# Mutating a minibinder against an Aeromicrobium helix-turn-helix protein

The target was an AraC/XylS-type helix-turn-helix protein from Aeromicrobium, possibly just one domain of it: MTWIGMHLSDPDLSPPAVAAATGLSLRYLHRLFAETGVTVAGYIRSERLRHIKRDLENPHLRHRTIAAIGAQWGIPDPAHLSRLFRSAFGLSPRDVRHLA

The starting design was a 73-residue minibinder: QSKSEIVLLILELIVIFFKALIRKARKKGKKKKVKKLRKKRREAIRAVRENAERMSPEELLELAKRMIKEAAA

Predicted complex (target, then binder):
Amino acid sequence: MTWIGMHLSDPDLSPPAVAAATGLSLRYLHRLFAETGVTVAGYIRSERLRHIKRDLENPHLRHRTIAAIGAQWGIPDPAHLSRLFRSAFGLSPRDVRHLA
Amino acid sequence: QSKSEIVLLILELIVIFFKALIRKARKKGKKKKVKKLRKKRREAIRAVRENAERMSPEELLELAKRMIKEAAA
């Protein structure tokens, strides 16, 4: 489990929070991530969505609501989750769960 | 923020950076460079883990940055 992965449940996790935890300036943190080709904010969002998709595809978690899975990974608003998830994967969270 | 949390974040930055380098090398069809980058990723992770107790978080970050810069060259 990565540091960012350990903190995804906090909806306030943000680039400033990462900078504060590492002792890096926000400017330097942005520069370091720019060399990787991703932004800090984009990486956080991508990791949230990746974990949500994994849980939606897990048959042992079918009893969990989509909203509960989203909240666990830091996206508590179901409408926001649906928009982000569809933008990232081309399918709704409901569709991904049914296709699994 | 504990020292173990900072070490985990440093390891995460290594993984993110090498993933981007490997993706770039793959798109260019450089199979030998992909294998070299995977080896350098393992070396960077090992170096941070082996030195985690004796180096400060600042020293570990500088070590990781040096190894990432060398891999990107």

The site ran from the target's Thr2, Trp3 and Ile4 across Val18 and Thr22 to Phe33, Thr36 and Tyr43. The binder laid helix 1 along this surface, while its Lys65, on helix 3, hydrogen-bonded to the target's Tyr28. All structures and binding changes were computed, and none was confirmed by measurement. Each candidate was built from, and compared with, the best design so far, called the working design.

## Charged residues on helices 1 and 3

With arginine in place of the binder's Lys65, predicted binding was essentially unchanged. The hydrogen bond to the target's Tyr28 disappeared, and the arginine sat near the target's similarly charged Arg31, at no evident cost. Lysine stayed.

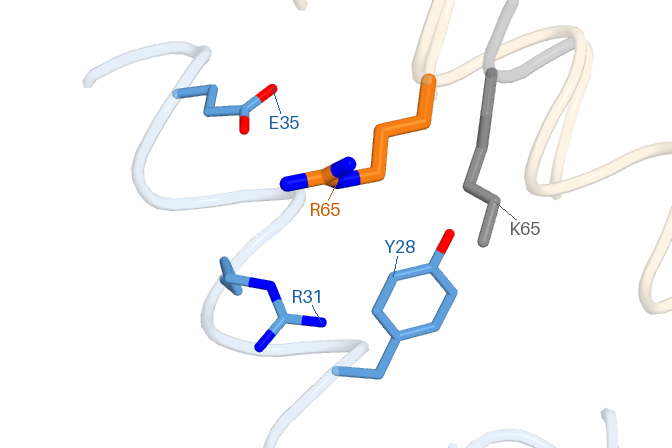
Arginine in place of Lys65 near the target's Tyr28, Arg31 and Glu35, with the old side chain gray, the new one orange and target residues blue. These views use one predicted model apiece and draw its polar contacts as dashes; only those that persist from model to model count as bonds in the text.

Aspartate in place of Glu12, on helix 1, improved predicted binding. Both acids hydrogen-bonded to the target's Thr2 and Tyr43 and to the backbone of Trp3 and Ile4, so the shorter one may have seated the helix better. The binder's Glu5 and Leu8 gained hydrogen bonds to the target's Trp3, while Gln1 left the target's Ala21 and Lys65 left its Tyr28. This became the working design.

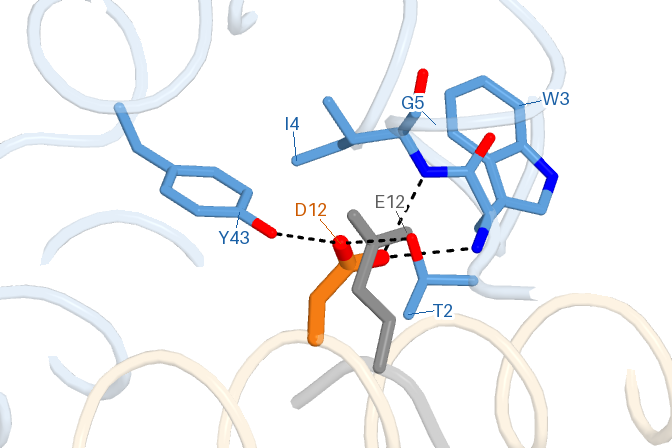
Aspartate in place of Glu12, with target residues Thr2, Trp3, Ile4, Gly5 and Tyr43.

A candidate with tyrosine in place of Lys65 was predicted to bind far more weakly and was dropped. The lysine had by now formed a salt bridge with the target's Glu35, which neutral tyrosine could not replace. That loss may have mattered, but the candidate could not be positioned reliably on the target.

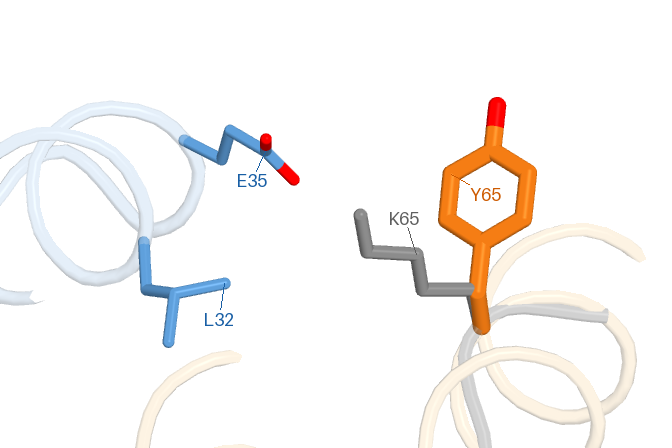
Tyrosine in place of Lys65, overlaid on the earlier design's pose, with the target's Leu32 and Glu35.

## The binding face of helix 1

Valine in place of Ile6, glycine in place of Leu13 and valine in place of Ile16 together reduced predicted binding. The original residues had touched, respectively, the target's Thr22, its Phe33, and a patch of Phe33, Thr36, Val38 and Tyr43. No dependable binding mode emerged. Glycine removes packing and destabilizes helices, making it a plausible but unisolated cause. None was kept.

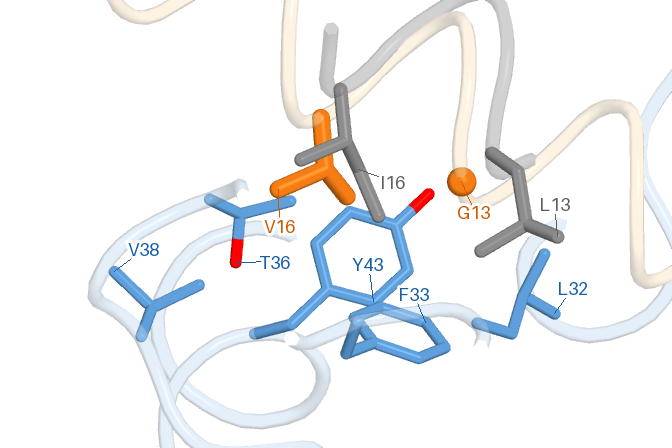
Valine in place of Ile16 and glycine in place of Leu13, with the target's Leu32, Phe33, Thr36, Val38 and Tyr43.

The next candidate carried methionine in place of Leu9, glutamate in place of Asp12 and isoleucine in place of Leu61. Predicted binding was much weaker, and the placement uncertain. Leu9 had nestled among the target's Ile4, Val18, Thr22 and Phe33, and Leu61, on helix 3, had rested on its Leu32. Restoring glutamate undid the earlier gain, but the other mutations could also have contributed. All were discarded.

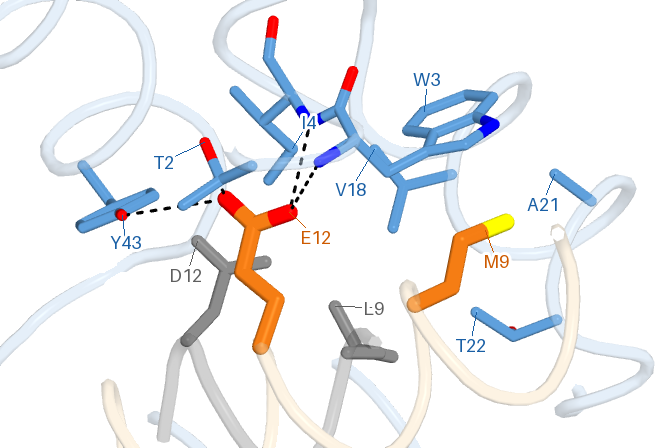
Glutamate in place of Asp12 and methionine in place of Leu9, with the target's Thr2, Trp3, Ile4, Val18, Ala21, Thr22 and Tyr43.

Threonine in place of Ser2 left predicted binding about the same. Serine had grazed the target's Thr22 and Gly23, and threonine brushed Ala21 and Thr22. An extra methyl group at this edge apparently added little, so serine remained.

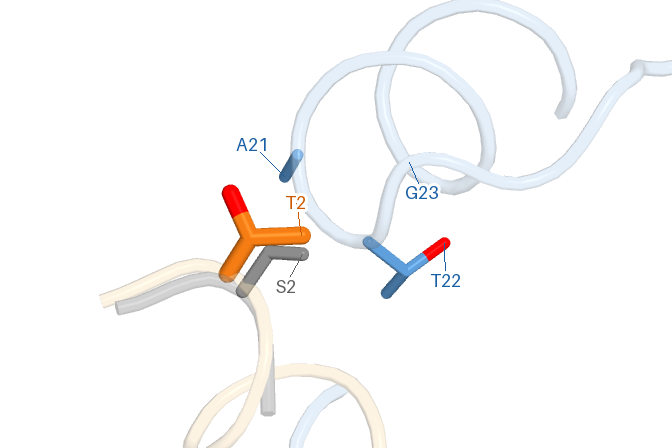
Threonine in place of Ser2, with the target's Ala21, Thr22 and Gly23.

With alanine in place of Phe17, the binder was predicted to bind more tightly. The ring had lain against the target's Glu35 and Thr36, whereas alanine made no consistent contact. A bulky hydrophobic group may have suited those polar residues poorly, and alanine also favors helix formation. The mutation entered the working design.

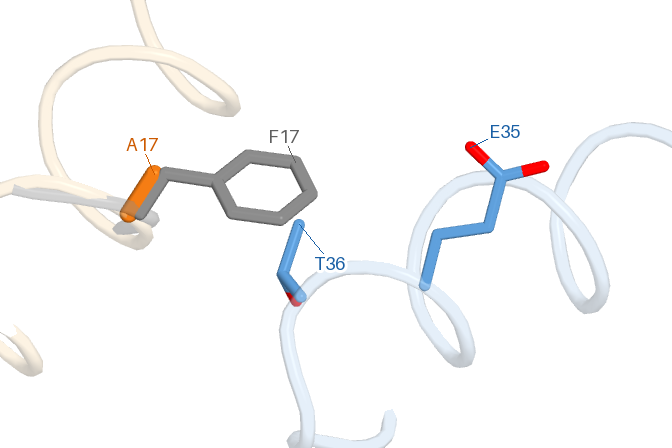
Alanine in place of Phe17, with the target's Glu35 and Thr36.

## The N-terminal turns of helix 1

Predicted binding was weaker with methionine in place of Glu5. Methionine still touched the target's Trp3, Ala21 and Thr22 but lost the hydrogen bond to Trp3. A side chain that was long and flexible, yet had no polar anchor, may have fitted poorly. It was set aside.

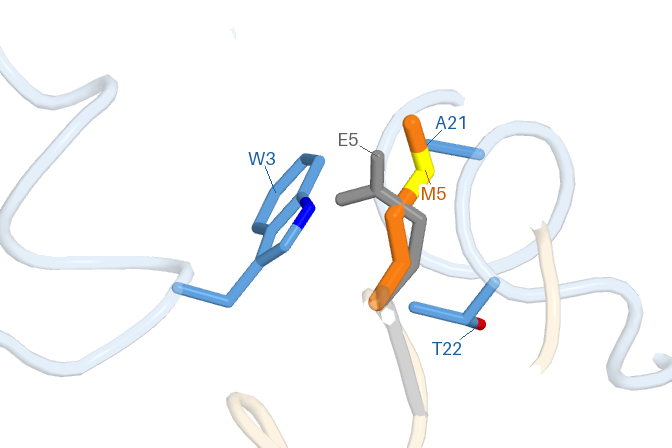
Methionine in place of Glu5, with the target's Trp3, Ala21 and Thr22.

Asparagine in place of Glu5 made predicted binding much stronger. It kept the packing and the hydrogen bond to the target's Trp3, and added a bond to the backbone of the target's Ala21. A compact, uncharged side chain seemed to suit the space between them. Asn5 was carried forward.

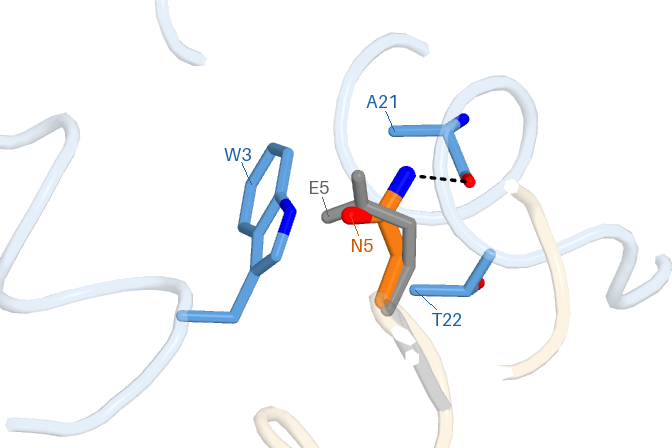
Asparagine in place of Glu5, with the target's Trp3, Ala21 and Thr22.

A candidate combining tryptophan in place of Ile6, isoleucine in place of Leu11 and phenylalanine in place of Leu13 was predicted to bind more weakly. On the target, tryptophan reached beyond Leu24 to Tyr28 and Leu32, isoleucine settled against Thr2, and phenylalanine kept Leu32 but traded Phe33 for Thr36. The binder's Leu8 lost its backbone hydrogen bond to the target's Trp3, suggesting that added bulk shifted the helix. The set was rejected.

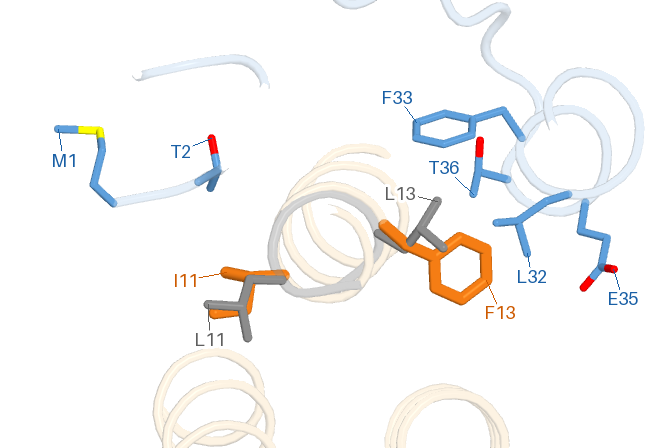
Phenylalanine in place of Leu13 and isoleucine in place of Leu11, with the target's Met1, Thr2, Leu32, Phe33, Glu35 and Thr36.

Leucine in place of Ser2, leucine in place of Ile6 and proline in place of Leu8 sharply reduced predicted binding. Position 2 exchanged a hydrogen bond to the target's Thr22 backbone for contact with Gly23, while positions 6 and 8 kept their partners. The binder's Leu9, however, lost the target's Ile4 and Val18. Proline may have distorted the helix, though it was not tested alone. The working design stood.

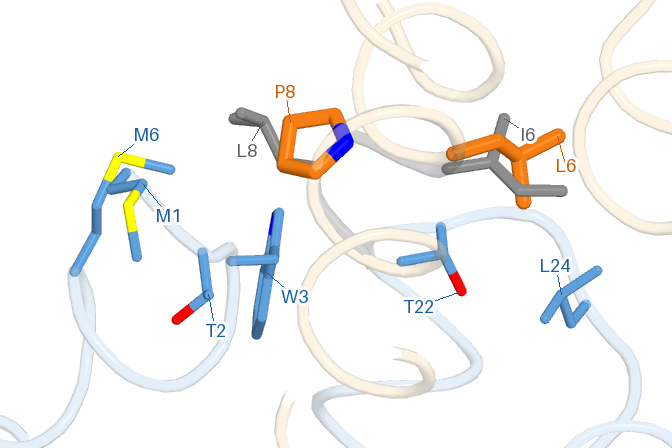
Proline in place of Leu8 and leucine in place of Ile6, with the target's Met1, Thr2, Trp3, Met6, Thr22 and Leu24.

## Along helix 1 and across to helix 3

Asparagine in place of Ser2, alanine in place of Ile16 and arginine in place of Lys65 together improved predicted binding. Asparagine gave up serine's hydrogen bond, and arginine preserved the salt bridge to the target's Glu35. Alanine lost the target's Val38 but kept Phe33, Thr36 and Tyr43. The binder's Leu13 and Ala17 now reached the target's Thr36, and Val15 its Tyr43, although Asn5 and Leu9 lost some packing. The smaller residue at 16 may have let the helix settle closer, but no single mutation could be credited. All three joined the working design.

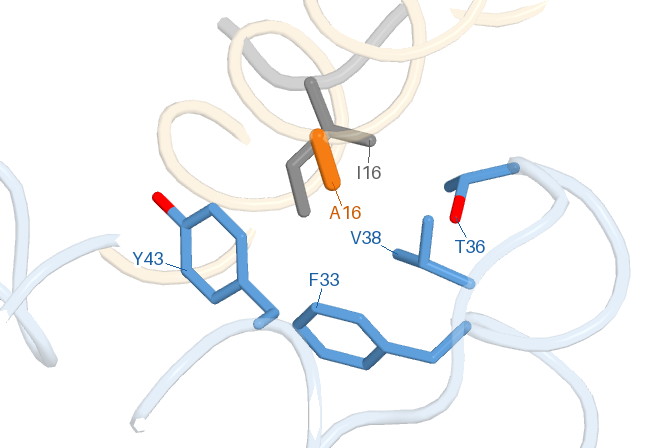
Alanine in place of Ile16, with the target's Phe33, Thr36, Val38 and Tyr43.

With proline in place of Asp12, glutamine in place of Ala17 and lysine in place of Leu61, predicted binding was far weaker, and no trustworthy complex was obtained. Proline could not reproduce aspartate's hydrogen bonds and probably disturbed the helix. The other mutations put larger or charged groups where the binder had met the target's Thr36 and Leu32. Their effects could not be separated, and none was retained.

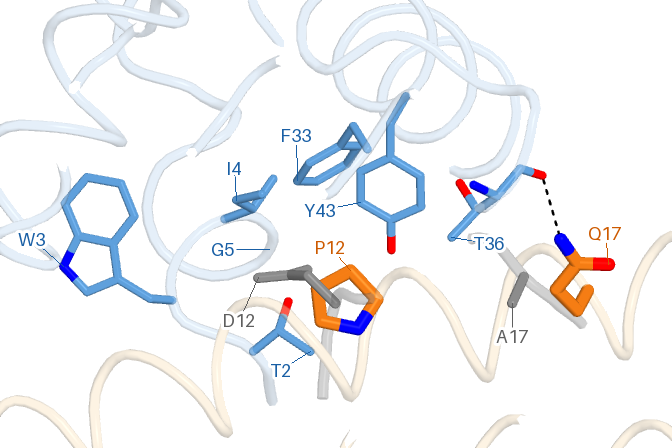
Proline in place of Asp12 and glutamine in place of Ala17, with the target's Thr2, Trp3, Ile4, Gly5, Phe33, Thr36 and Tyr43.

Tyrosine in place of Leu13 made no clear difference to predicted binding. It kept the target's Leu32 and Thr36, lost Phe33 and hydrogen-bonded to Glu35, while the binder's Leu9 regained the target's Ile4. Gains and losses may have cancelled, and leucine stayed.

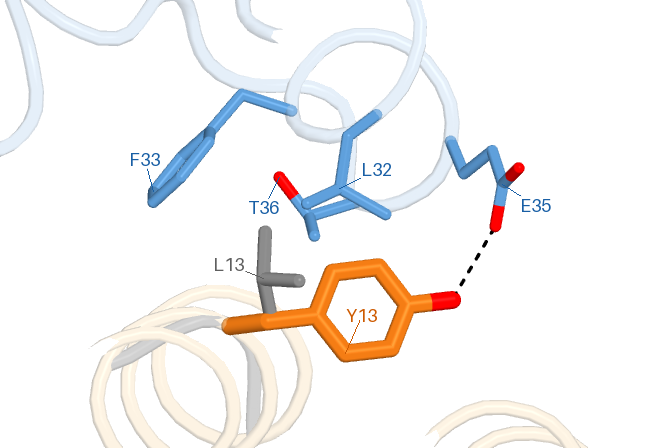
Tyrosine in place of Leu13, with the target's Leu32, Phe33, Glu35 and Thr36.

For isoleucine in place of Asn5, predicted binding was about unchanged. Isoleucine packed against the target's Trp3 and Thr22 without either of asparagine's hydrogen bonds. The binder's Ile6 and Lys19 gained contacts, and Leu9 lost the target's Val18. Given methionine's earlier result, compactness seemed to matter more here than hydrogen bonding. Asparagine was retained.

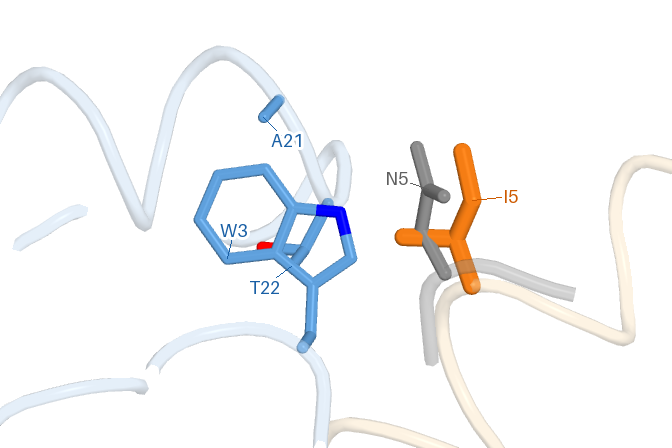
Isoleucine in place of Asn5, with the target's Trp3, Ala21 and Thr22.

Aspartate in place of Leu9, histidine in place of Val15 and histidine in place of Arg65 greatly reduced predicted binding, leaving the binder's position unresolved. Aspartate put charge where leucine had met the target's Val18, Thr22 and Phe33, probably a costly burial. The histidines replaced residues that had packed against the target's Tyr43 and paired with its Glu35, so the cause was not isolated. The candidate was abandoned.

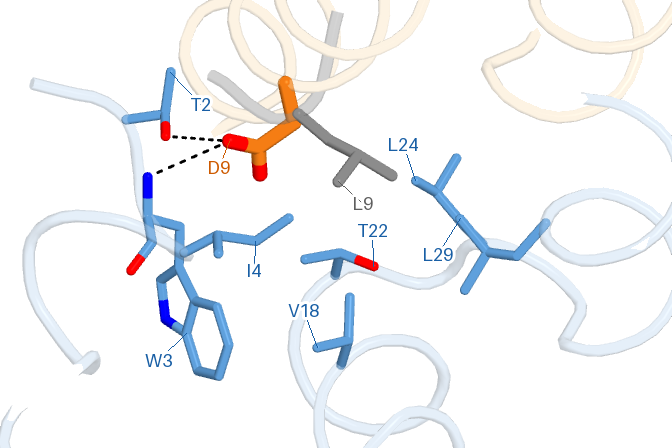
Aspartate in place of Leu9, with the target's Thr2, Trp3, Ile4, Val18, Thr22, Leu24 and Leu29.

Methionine in place of Leu8 left predicted binding much as it was. It preserved the packing and backbone hydrogen bond with the target's Trp3 and also reached Thr2 and Met6. The extra contact brought no evident benefit, so leucine remained.

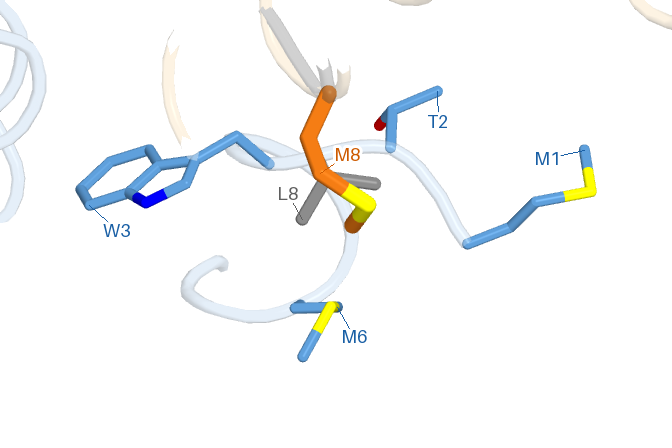
Methionine in place of Leu8, with the target's Met1, Thr2, Trp3 and Met6.

## What the target wants from a binder

The best design overall carried Asn2, Asn5, Asp12, Ala16, Ala17 and Arg65. It had a confidently modelled interface and was predicted to bind far more tightly than the starting design: QNKSNIVLLILDLIVAAFKALIRKARKKGKKKKVKKLRKKRREAIRAVRENAERMSPEELLELARRMIKEAAA

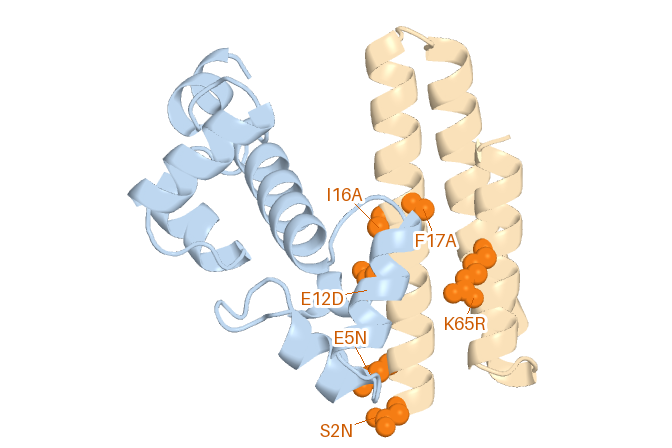
The final complex, with the target pale blue, the binder pale orange and side chains differing from the start as orange spheres.

The predictions favored a closely seated helix anchored by a short acid at binder position 12, bonded to the target's Thr2, Tyr43 and the Trp3–Ile4 backbone. They favored a compact residue at 5, asparagine or isoleucine, and alanine at 17. Alanine at 16 was supported only in combination. Leucines at 9 and 13 covered the hydrophobic surface around the target's Phe33, with tyrosine tolerated at 13 and methionine at 8. On helix 3, Leu61 met the target's Leu32, and lysine or arginine at 65 paired with its Glu35. The binder's Lys19 also formed a salt bridge with the target's Glu47 but was never varied.

The predictions disfavored methionine at 5, glutamate at 12, phenylalanine at 17 and tyrosine at 65. Proline or glycine within helix 1 and charge at 9 or 61 also looked worth avoiding, though that evidence came only from combined mutations.